Side-chain replacements in an antibody Fv against an N-acetyltransferase

The target is an N-acetyltransferase, possibly a single domain of it: MISRLNKNEVDEIMRIWLDASMAAHDFIDKQYWIDKYEVVKNEYIPNSETFVYKDKNEIKGFISIINENFIGALFVDNKNQCEGIGSRLIDFVINKYNELSLTVYKDNLNAVDFYKKHNFKIISEDLDEDTNKVEFMMMRQRS

The starting Fv, with each chain numbered sequentially: VH: QVQLQESGPGLVKPSQTLSLTCSFSGFSLTIPFPAVGWIRQPSGKGLEWLAYIDWEDDKNYNPSLKSRLTISKDTSKNQVSLKITSVTAADTAVYFCARIKRKAFGYWGQGTLVTVSS VL: DIQMTQSTSSLSASVGDRVTITCRASQRVWLLLAWYQQKPGKAVKLLIYYTSRLKSGVPSRFSGSGSGTDYTLTISSLQQEDFATYFCQQSENDTYTFGQGTKLEIK

Folding the sequences together gives this model.
């Protein structure tokens, strides 16, 4: 079941965000994600439209959209991988918004492959000054 | 700390070649992804992009001005140069150099005024 | 060649107002759009890149949105230091085109 984020669910998606970010980005110091926790919780999440995937009252993943065109976050709880939850979340927002873009680290090979499979393509790349890692900007073309 | 500074002649006579130099620090064009571009602004007018050169020595020019423009770099000096041939009064403007990343000009010089006059 | 049009050349507003500045492209620019602030005697500042991404150090009262050919910059509660000229810029196909600018003045 996909629904809008409720205020009492923010701490649970923040746990998912932190755990999944560190697991997906072993090429970045974990302290980077810990240092970003408060900004994500208090600035990014409140200024985005966030949808959660729930099963039996357990949040298994979420997707956050900024300004109706940018995927700010897409994360699946580490223990719920391989159930197609990421695909269900991305398909939900693809059906809701006309043009979507995102940034993803080049070295996050699984995420890059995931977005390519959902018809996102790389339109630019650059060095992230905060991490010194290469990021792709990807965009989904519509018919 | 990323900084850029333009230098130029101040005054150029019509039909001559205008030469500009951008000196920068806090980054290098020997490291992947950055580029340096030139933008100009006539007094009281908008901004007009002229050219850029990137870390791979790839160059691109404003199509309407391309026949008059030459951009080059000297990576050992952290400098980018622009030449504009056959100048007229329409080339009178403040000229900026700026660093390009993520398809945007994130850091700009303060600009240098060039006046084309007899 | 992609033309960027800011239909309003001058806009009057008061401190505390919500202000929206618009920019239209002659063709689709695929979210490759940036916003800049210029004040006399000051360096030009990048505010927003990729349509909606805030440059580090830019106040959160600035936001960007849009898609296709139509883009906006919004200042949610105008501050005295926000009176300036604002330019949009597209970067599709590695060419760069600026809008004509919108001057934001004290009412």
């Amino acid at each position: 079941m996909i629904s809008r984020l409720n205020k009492n669910e923010v701490d649970e998606i923040m746990r998912i965000w932190l755990d999944a970010s560190m697991a997906a980005h072993d090429f970045i110091d974990k302290q980077y994600w810990i240092d970003k926790y408060e900004v994500v919780k208090n600035e990014y999440i409140p200024n985005s439209e966030t949808f959660v995937y729930k099963d039996k009252n357990e949040i298994k993943g979420f997707i956050s959209i900024i300004n109706e065109n940018f995927i700010g976050a897409l994360f699946v709880d580490n223990k719920n991988q391989c159930e197609g939850i990421g695909s269900r979340l991305i398909d939900f927002v693809i059906n809701k918004y006309n043009e979507l873009s995102l940034t993803v680290y080049k070295d996050n090979l699984n995420a890059v492959d995931f977005y390519k499979k959902h018809n996102f393509k790389i339109i630019s790349e650059d060095l992230d000054e905060d991490t010194n890692k290469v990021e792709f900007m990807m965009m989904r073309q519509r018919s | 700390q990323v900084q850029l500074q333009e230098s130029g002649p101040g005054l150029v006579k019509p039909s001559q070649t205008l030469s500009l130099t951008c000196s920068f620090s806090g980054f290098s064009l020997t490291i992947p992804f950055p580029a340096v571009g030139w933008i100009r602004q006539p007094s009281g007018k908008g901004l007009e992009w002229l050219a850029y050169i990137d870390w791979e020595d790839d160059k691109n020019y404003n199509p309407s001005l391309k026949s008059r423009l030459t951009i080059s770099k000297d990576t050992s000096k952290n400098q980018v140069s622009l030449k504009i041939t056959s100048v007229t009064a329409a080339d009178t403007a403040v000229y900026f150099c700026a660093r390009i990343k993520r398809k945007a000009f994130g850091y700009w010089g303060q600009g240098t005024l060039v006046t084309v006059s007899s | 060649d992609i033309q960027m049009t800011q239909s309003t050349s001058s806009l009057s507003a008061s401190v505390g107002d919500r202000v929206t500045i618009t920019c239209r492209a002659s063709q689709r620019v695929w979210l490759l759009l940036a916003w800049y602030q210029q004040k006399p005697g000051k360096a030009v500042k990048l505010l927003i890149y990729y349509t909606s991404r805030l440059k580090s150090g830019v106040p959160s009262r600035f936001s960007g949105s849009g898609s296709g050919t139509d883009y906006t910059l919004t200042i949610s509660s105008l501050q005295q230091e926000d009176f300036a000229t604002y330019f949009c810029q597209q970067s599709e196909n590695d060419t760069y085109t600026f809008g004509q600018g919108t001057k934001l003045e004290i009412k």

All structures and binding effects here come from computation, and none has been measured.

With VL Leu31 to Ala in place, the binder is predicted to outperform the starting design by a wide margin. The leucine, in CDR-L1, rests against target Met139, whereas the alanine only grazes target Met137 and Met139. Elsewhere, VH Lys101 trades its salt bridge with target Glu129 for simple contact, and VH Arg102 loses a hydrogen bond to the backbone of target Leu127. These contacts do not explain the gain, though leucine may be too bulky to sit comfortably beside the methionines. This variant becomes the reference, the design on which further replacements are made and judged.

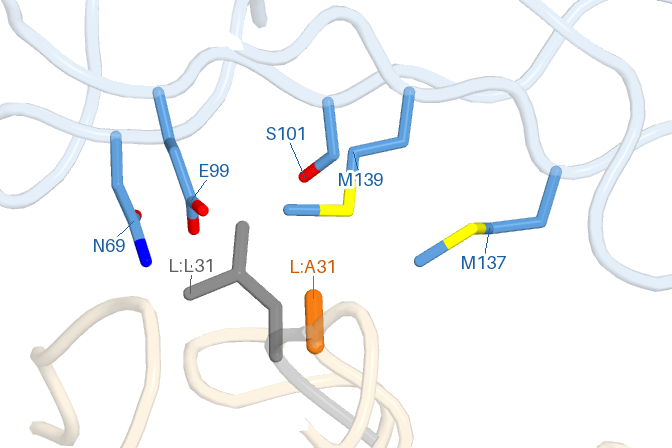
VL Leu31 to Ala, with the old side chain gray, the new one orange, and target residues including Met137 and Met139 blue. Only one of the repeated predictions is pictured each time, with dashes for its possible hydrogen bonds; the description keeps to bonds found in a majority of the models.

VH Pro34 to Ser appears to improve predicted binding to the target. Neither residue makes a lasting target contact from this CDR-H1 position, so the cause is probably indirect. Serine frees the backbone from proline's ring, which might help neighbouring VH Phe33 settle against the target. The serine joins the reference.

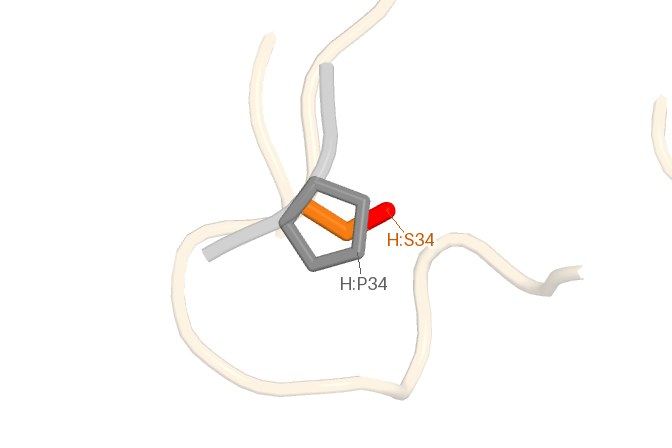
VH Pro34 to Ser, with no target residue near enough to be drawn.

Should VH Arg102 to Asn, VL Trp30 to Gly and VL Leu32 to Phe be adopted together, the target is expected to be held far more weakly. In CDR-H3, the asparagine keeps the backbone hydrogen bond to target Asp126 but gives up arginine's packing there and its salt bridge with target Glu135. In CDR-L1, glycine removes the ring that covered target Met139 and Gln141, while phenylalanine still meets target Ile123. VH Lys101, VH Lys103 and VL Ala31 also lose packing. Less charge pairing and less buried surface plausibly both matter, but no single replacement can be blamed. The reference stays.

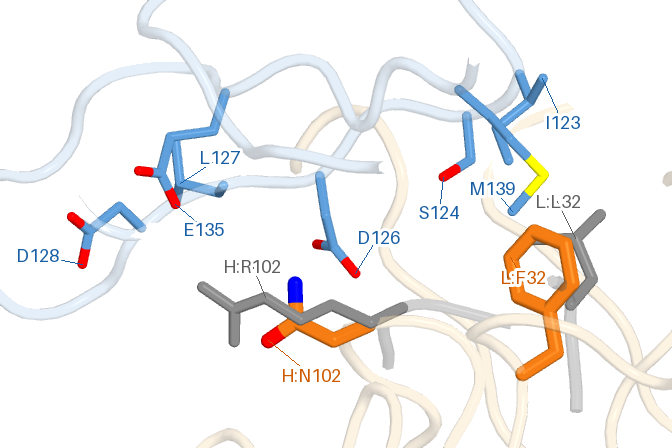
VH Arg102 to Asn and VL Leu32 to Phe, with target residues including Ile123, Asp126 and Glu135.

Where VH Arg102 to Asp is made, this binder's predicted affinity slips. The backbone hydrogen bond to target Asp126 survives again, as it needs no particular side chain. The salt bridge with target Glu135 goes, however, and the new carboxylate sits close to the like charge of target Asp126, against which VH Lys101 also stops packing. This acidic stretch seems to prefer a positive partner, and the arginine is kept.

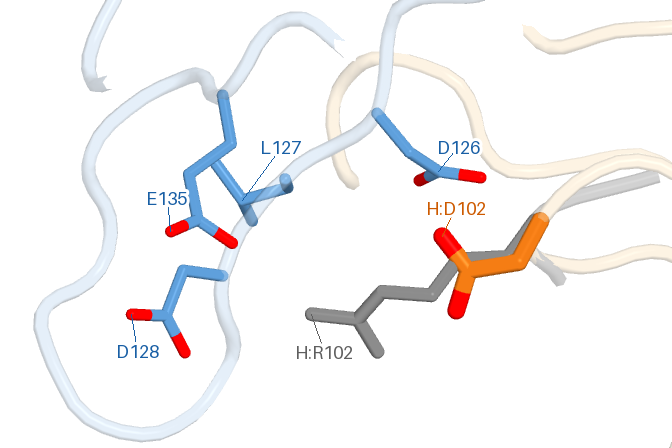
VH Arg102 to Asp beside target Asp126, Leu127, Asp128 and Glu135.

With VL Ala31 to Pro in place, the modelled binder falls far short of the reference. Alanine lies against target Met139 in the reference, while proline meets target Ile123 and Met137. Its neighbour VL Trp30 moves from target Gln141 to Asn69, Glu99 and Leu100, and VL Ser52 loses its hydrogen bond to target Asn69. Proline restricts the backbone and has no amide hydrogen, so it probably reshapes CDR-L1 at a cost the new contacts cannot repay. Alanine remains.

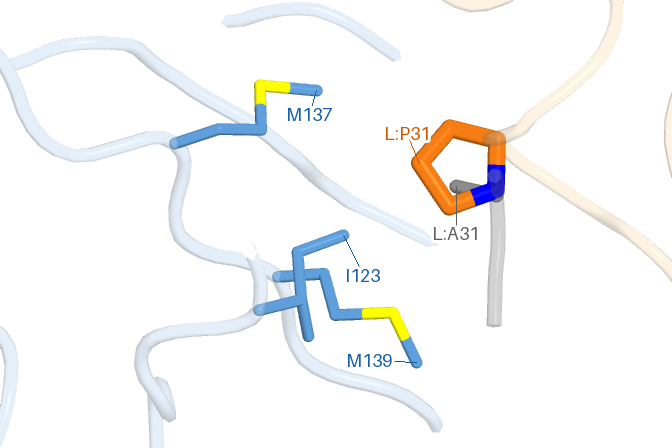
VL Ala31 to Pro near target Ile123, Met137 and Met139.

VL Lys55 to Gln appears to have essentially no effect on computed binding. This CDR-L2 position has no persistent contact with the target in either form. A positive charge with no partner seems dispensable here, and the reference is unchanged.

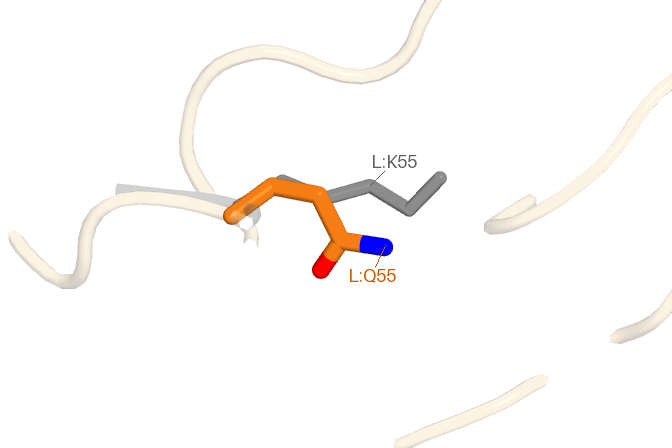
VL Lys55 to Gln, with no target residue within drawing range.

Should VL Asn93 to Asp be adopted, the target is predicted to be held about as tightly as before. Neither the amide nor the similarly sized carboxylate engages the target from this spot in CDR-L3. VH Lys103 comes away from target Ser124, at no evident cost. The reference keeps its asparagine.

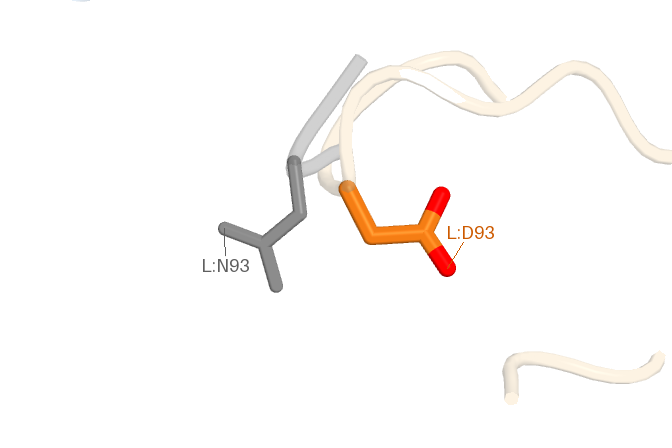
VL Asn93 to Asp, with no target residue close enough to show.

Where VH Arg99 to His is made, the computed affinity drops. The arginine, in CDR-H3, forms a salt bridge with target Glu129, while the shorter and mostly neutral histidine finds no stable contact. VH Arg102 switches its own salt bridge from target Glu135 to Glu129 and gains a hydrogen bond to the backbone of target Leu127. The likely lesson is that one arginine cannot cover for both, so VH Arg99 is retained.

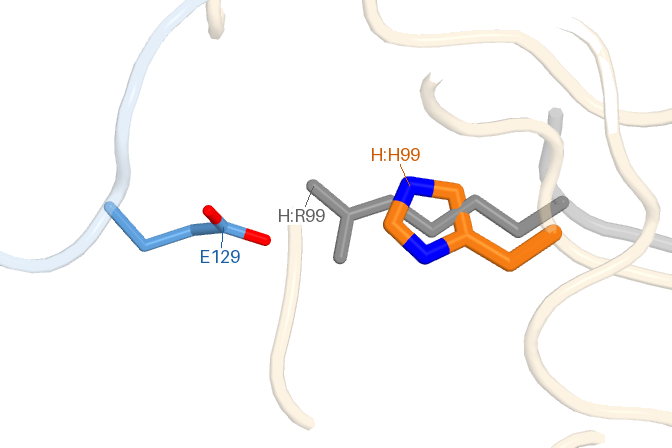
VH Arg99 to His beside target Glu129.

With VH Gly106 to Ala, VL Glu92 to Arg and VL Asn93 to Asp in place, the binder is predicted to outperform the reference. None of these CDR-H3 and CDR-L3 positions holds a target contact before or after. VL Trp30 leaves target Gln141 and VL Ala31 eases off target Met139, so the contacts offer no explanation. Alanine might steady CDR-H3, and arginine in place of glutamate might suit the acidic target surface from a distance. The aspartate was neutral alone, but the gain cannot be assigned to any one replacement. All three enter the reference.

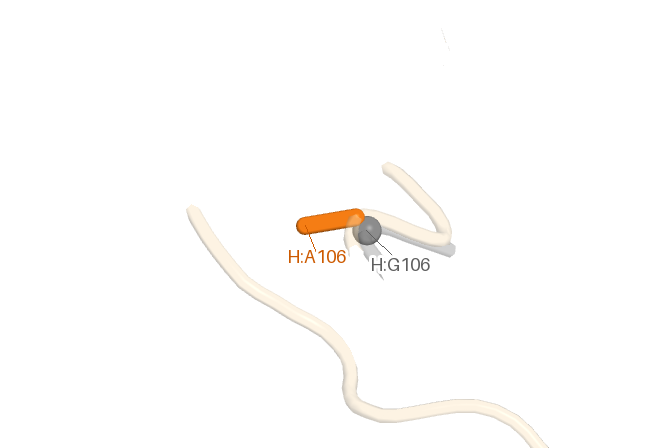
VH Gly106 to Ala, with no target residue near enough to appear.

VL Arg28 to Gly appears to leave predicted binding about where it is. In CDR-L1, the arginine forms a salt bridge with target Glu99 and both touches and hydrogen-bonds to target Gln141. Glycine does none of this. Such polar contacts may earn little once the cost of shedding water and ordering a long side chain is paid. The replacement is not carried forward.

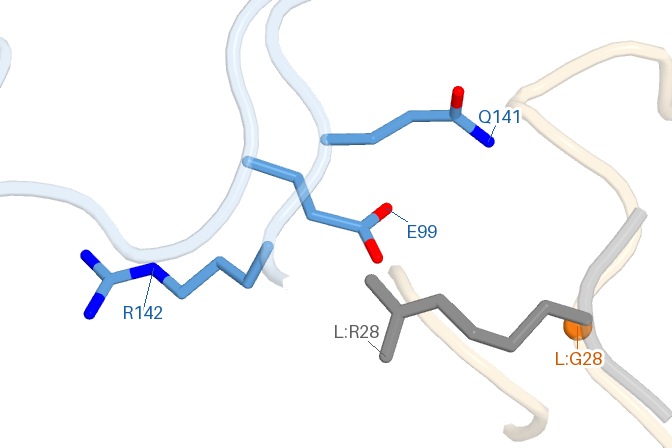
VL Arg28 to Gly near target Glu99, Gln141 and Arg142.

Should VL Arg28 to Asn be adopted, the target is expected to be held about equally tightly. Asparagine gives up the salt bridge but hydrogen-bonds to target Glu99 and Gln141. Since arginine, asparagine and glycine all fare alike, this position seems to add little, however convincing its contacts look. Arginine stays in the reference.

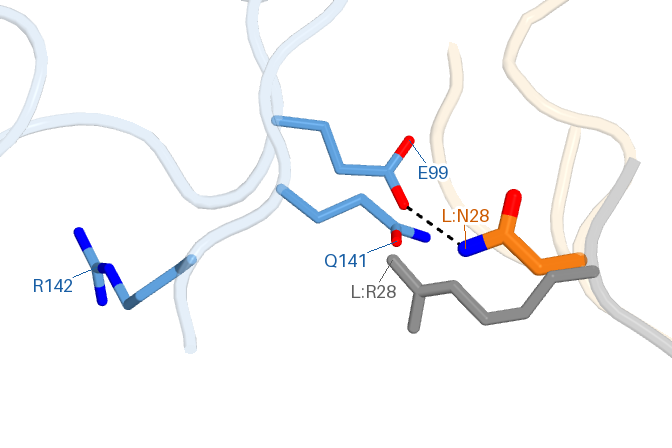
VL Arg28 to Asn near target Glu99, Gln141 and Arg142.

Where VH Pro32 to Leu, VH Phe33 to Met and VL Ala31 to Ile are made together, predicted affinity falls steeply. The leucine reaches target Val134, where proline only brushed target Leu127. The methionine keeps phenylalanine's contact with target Glu125 and Asp126 but not Val134. The isoleucine presses against target Ile123 and Met137, while VL Arg28 loses target Gln141 and VL Tyr50 loses target Thr103. Renewed bulk at VL position 31 would fit the earlier result with leucine, although the CDR-H1 changes could be just as responsible. None is kept.

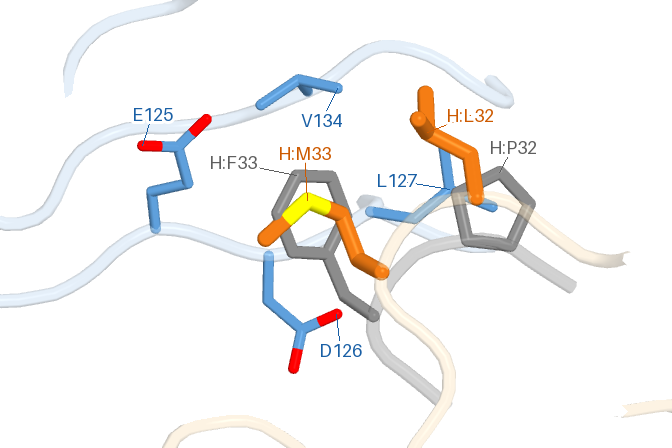
VH Phe33 to Met and VH Pro32 to Leu, with target Glu125, Asp126, Leu127 and Val134.

With VL Leu32 to Asn in place, the binder is predicted to underperform the reference by a large margin. This CDR-L1 leucine nestles against target Ile123 and Met137, while asparagine hardly reaches Ile123. VL Tyr50 also loses its packing with target Thr103 and Ser124. Leucine and asparagine are similar in size, which points to polarity as the problem: an amide is a poor partner for a hydrophobic patch. The leucine, which may also support the tyrosine, is retained.

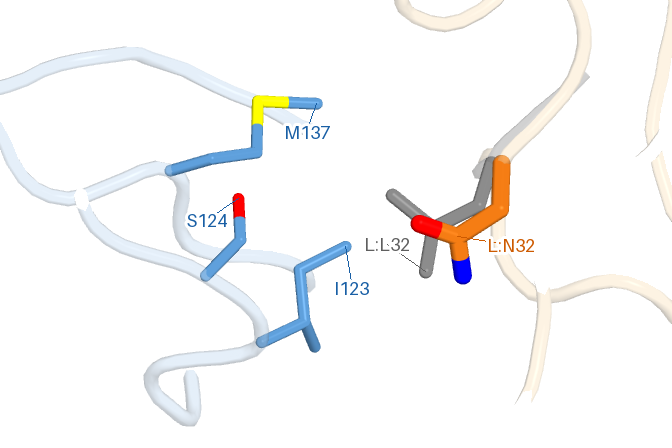
VL Leu32 to Asn beside target Ile123, Ser124 and Met137.

Combining VH Phe33 to Gly, VH Lys101 to Arg and VL Trp30 to Phe appears to impair modelled binding severely. Glycine leaves only faint contact with target Glu125 and Asp126, and none with Val134. Arginine preserves lysine's bonds to target Asp126 and the Leu127 backbone and adds a salt bridge with target Glu129. The new VL phenylalanine lies on target Met139 and Gln141, whereas the tryptophan in the reference meets target Ile123. Other contacts shift too, with VH Ile31 and Trp55 gaining some and VL Arg28 and Tyr50 losing some. Removal of the VH Phe33 ring is a plausible cause, but it is not tested alone. The reference stands.

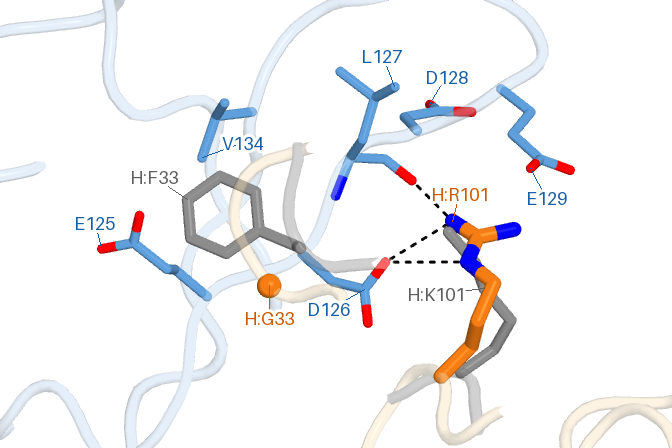
VH Lys101 to Arg and VH Phe33 to Gly, with target residues including Glu125, Asp126, Glu129 and Val134.

Should VH Phe33 to Leu, VL Arg28 to Asp and VL Ser52 to Asn be adopted, the target is predicted to be held more weakly. Leucine reaches the same target residues as phenylalanine, namely Glu125, Asp126 and Val134. Aspartate loses arginine's contacts with target Glu99 and Gln141. In CDR-L2, serine touches target Asn67 and hydrogen-bonds to target Asn69, while asparagine only skims them. Framework residue VL Ser67 also parts from target Glu99. Losing VL Arg28 was harmless before, so the cost may come from the added negative charge, the lost serine bond or the missing aromatic ring, which this variant cannot separate. It is set aside.

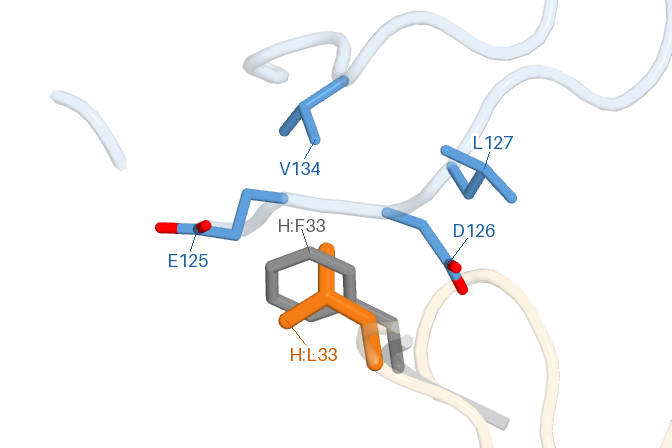
VH Phe33 to Leu with target Glu125, Asp126, Leu127 and Val134.

The best design overall carries VH Pro34 to Ser, VH Gly106 to Ala, VL Leu31 to Ala, VL Glu92 to Arg and VL Asn93 to Asp. It is predicted to bind far better than the starting design, and its interface is modelled with confidence.

Its sequence is: VH: QVQLQESGPGLVKPSQTLSLTCSFSGFSLTIPFSAVGWIRQPSGKGLEWLAYIDWEDDKNYNPSLKSRLTISKDTSKNQVSLKITSVTAADTAVYFCARIKRKAFAYWGQGTLVTVSS VL: DIQMTQSTSSLSASVGDRVTITCRASQRVWALLAWYQQKPGKAVKLLIYYTSRLKSGVPSRFSGSGSGTDYTLTISSLQQEDFATYFCQQSRDDTYTFGQGTKLEIK

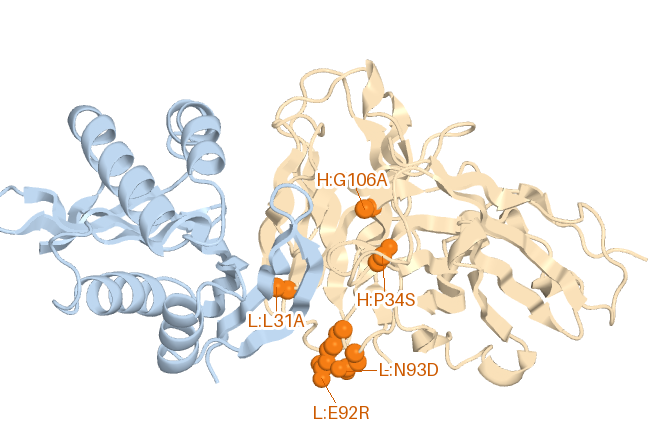
The whole final complex, with the target pale blue, the binder pale orange and the side chains that differ from the start as orange spheres.

The predictions favor a binder that meets the target's acidic stretch with positive CDR-H3 side chains: VH Arg99 for target Glu129, VH Lys101 for target Asp126 and VH Arg102 for target Glu135. Single replacements support both arginines. They also favor a hydrophobic VL Leu32 against target Ile123 and Met137, with a small alanine beside it at VL position 31. VH Phe33, VL Trp30 and VL Ser52 look worth keeping, though they are changed only in combinations, and the case for VL Tyr50 rests on its contacts alone. Away from direct contact, the predictions prefer serine at VH position 34 and, as a set, VH Ala106 with VL Arg92 and Asp93. VL positions 28 and 55 tolerate the single replacements tried.

The choices they disfavor are bulk or proline at VL position 31, a polar side chain at VL position 32, and any loss or reversal of the positive charge at VH positions 99 and 102.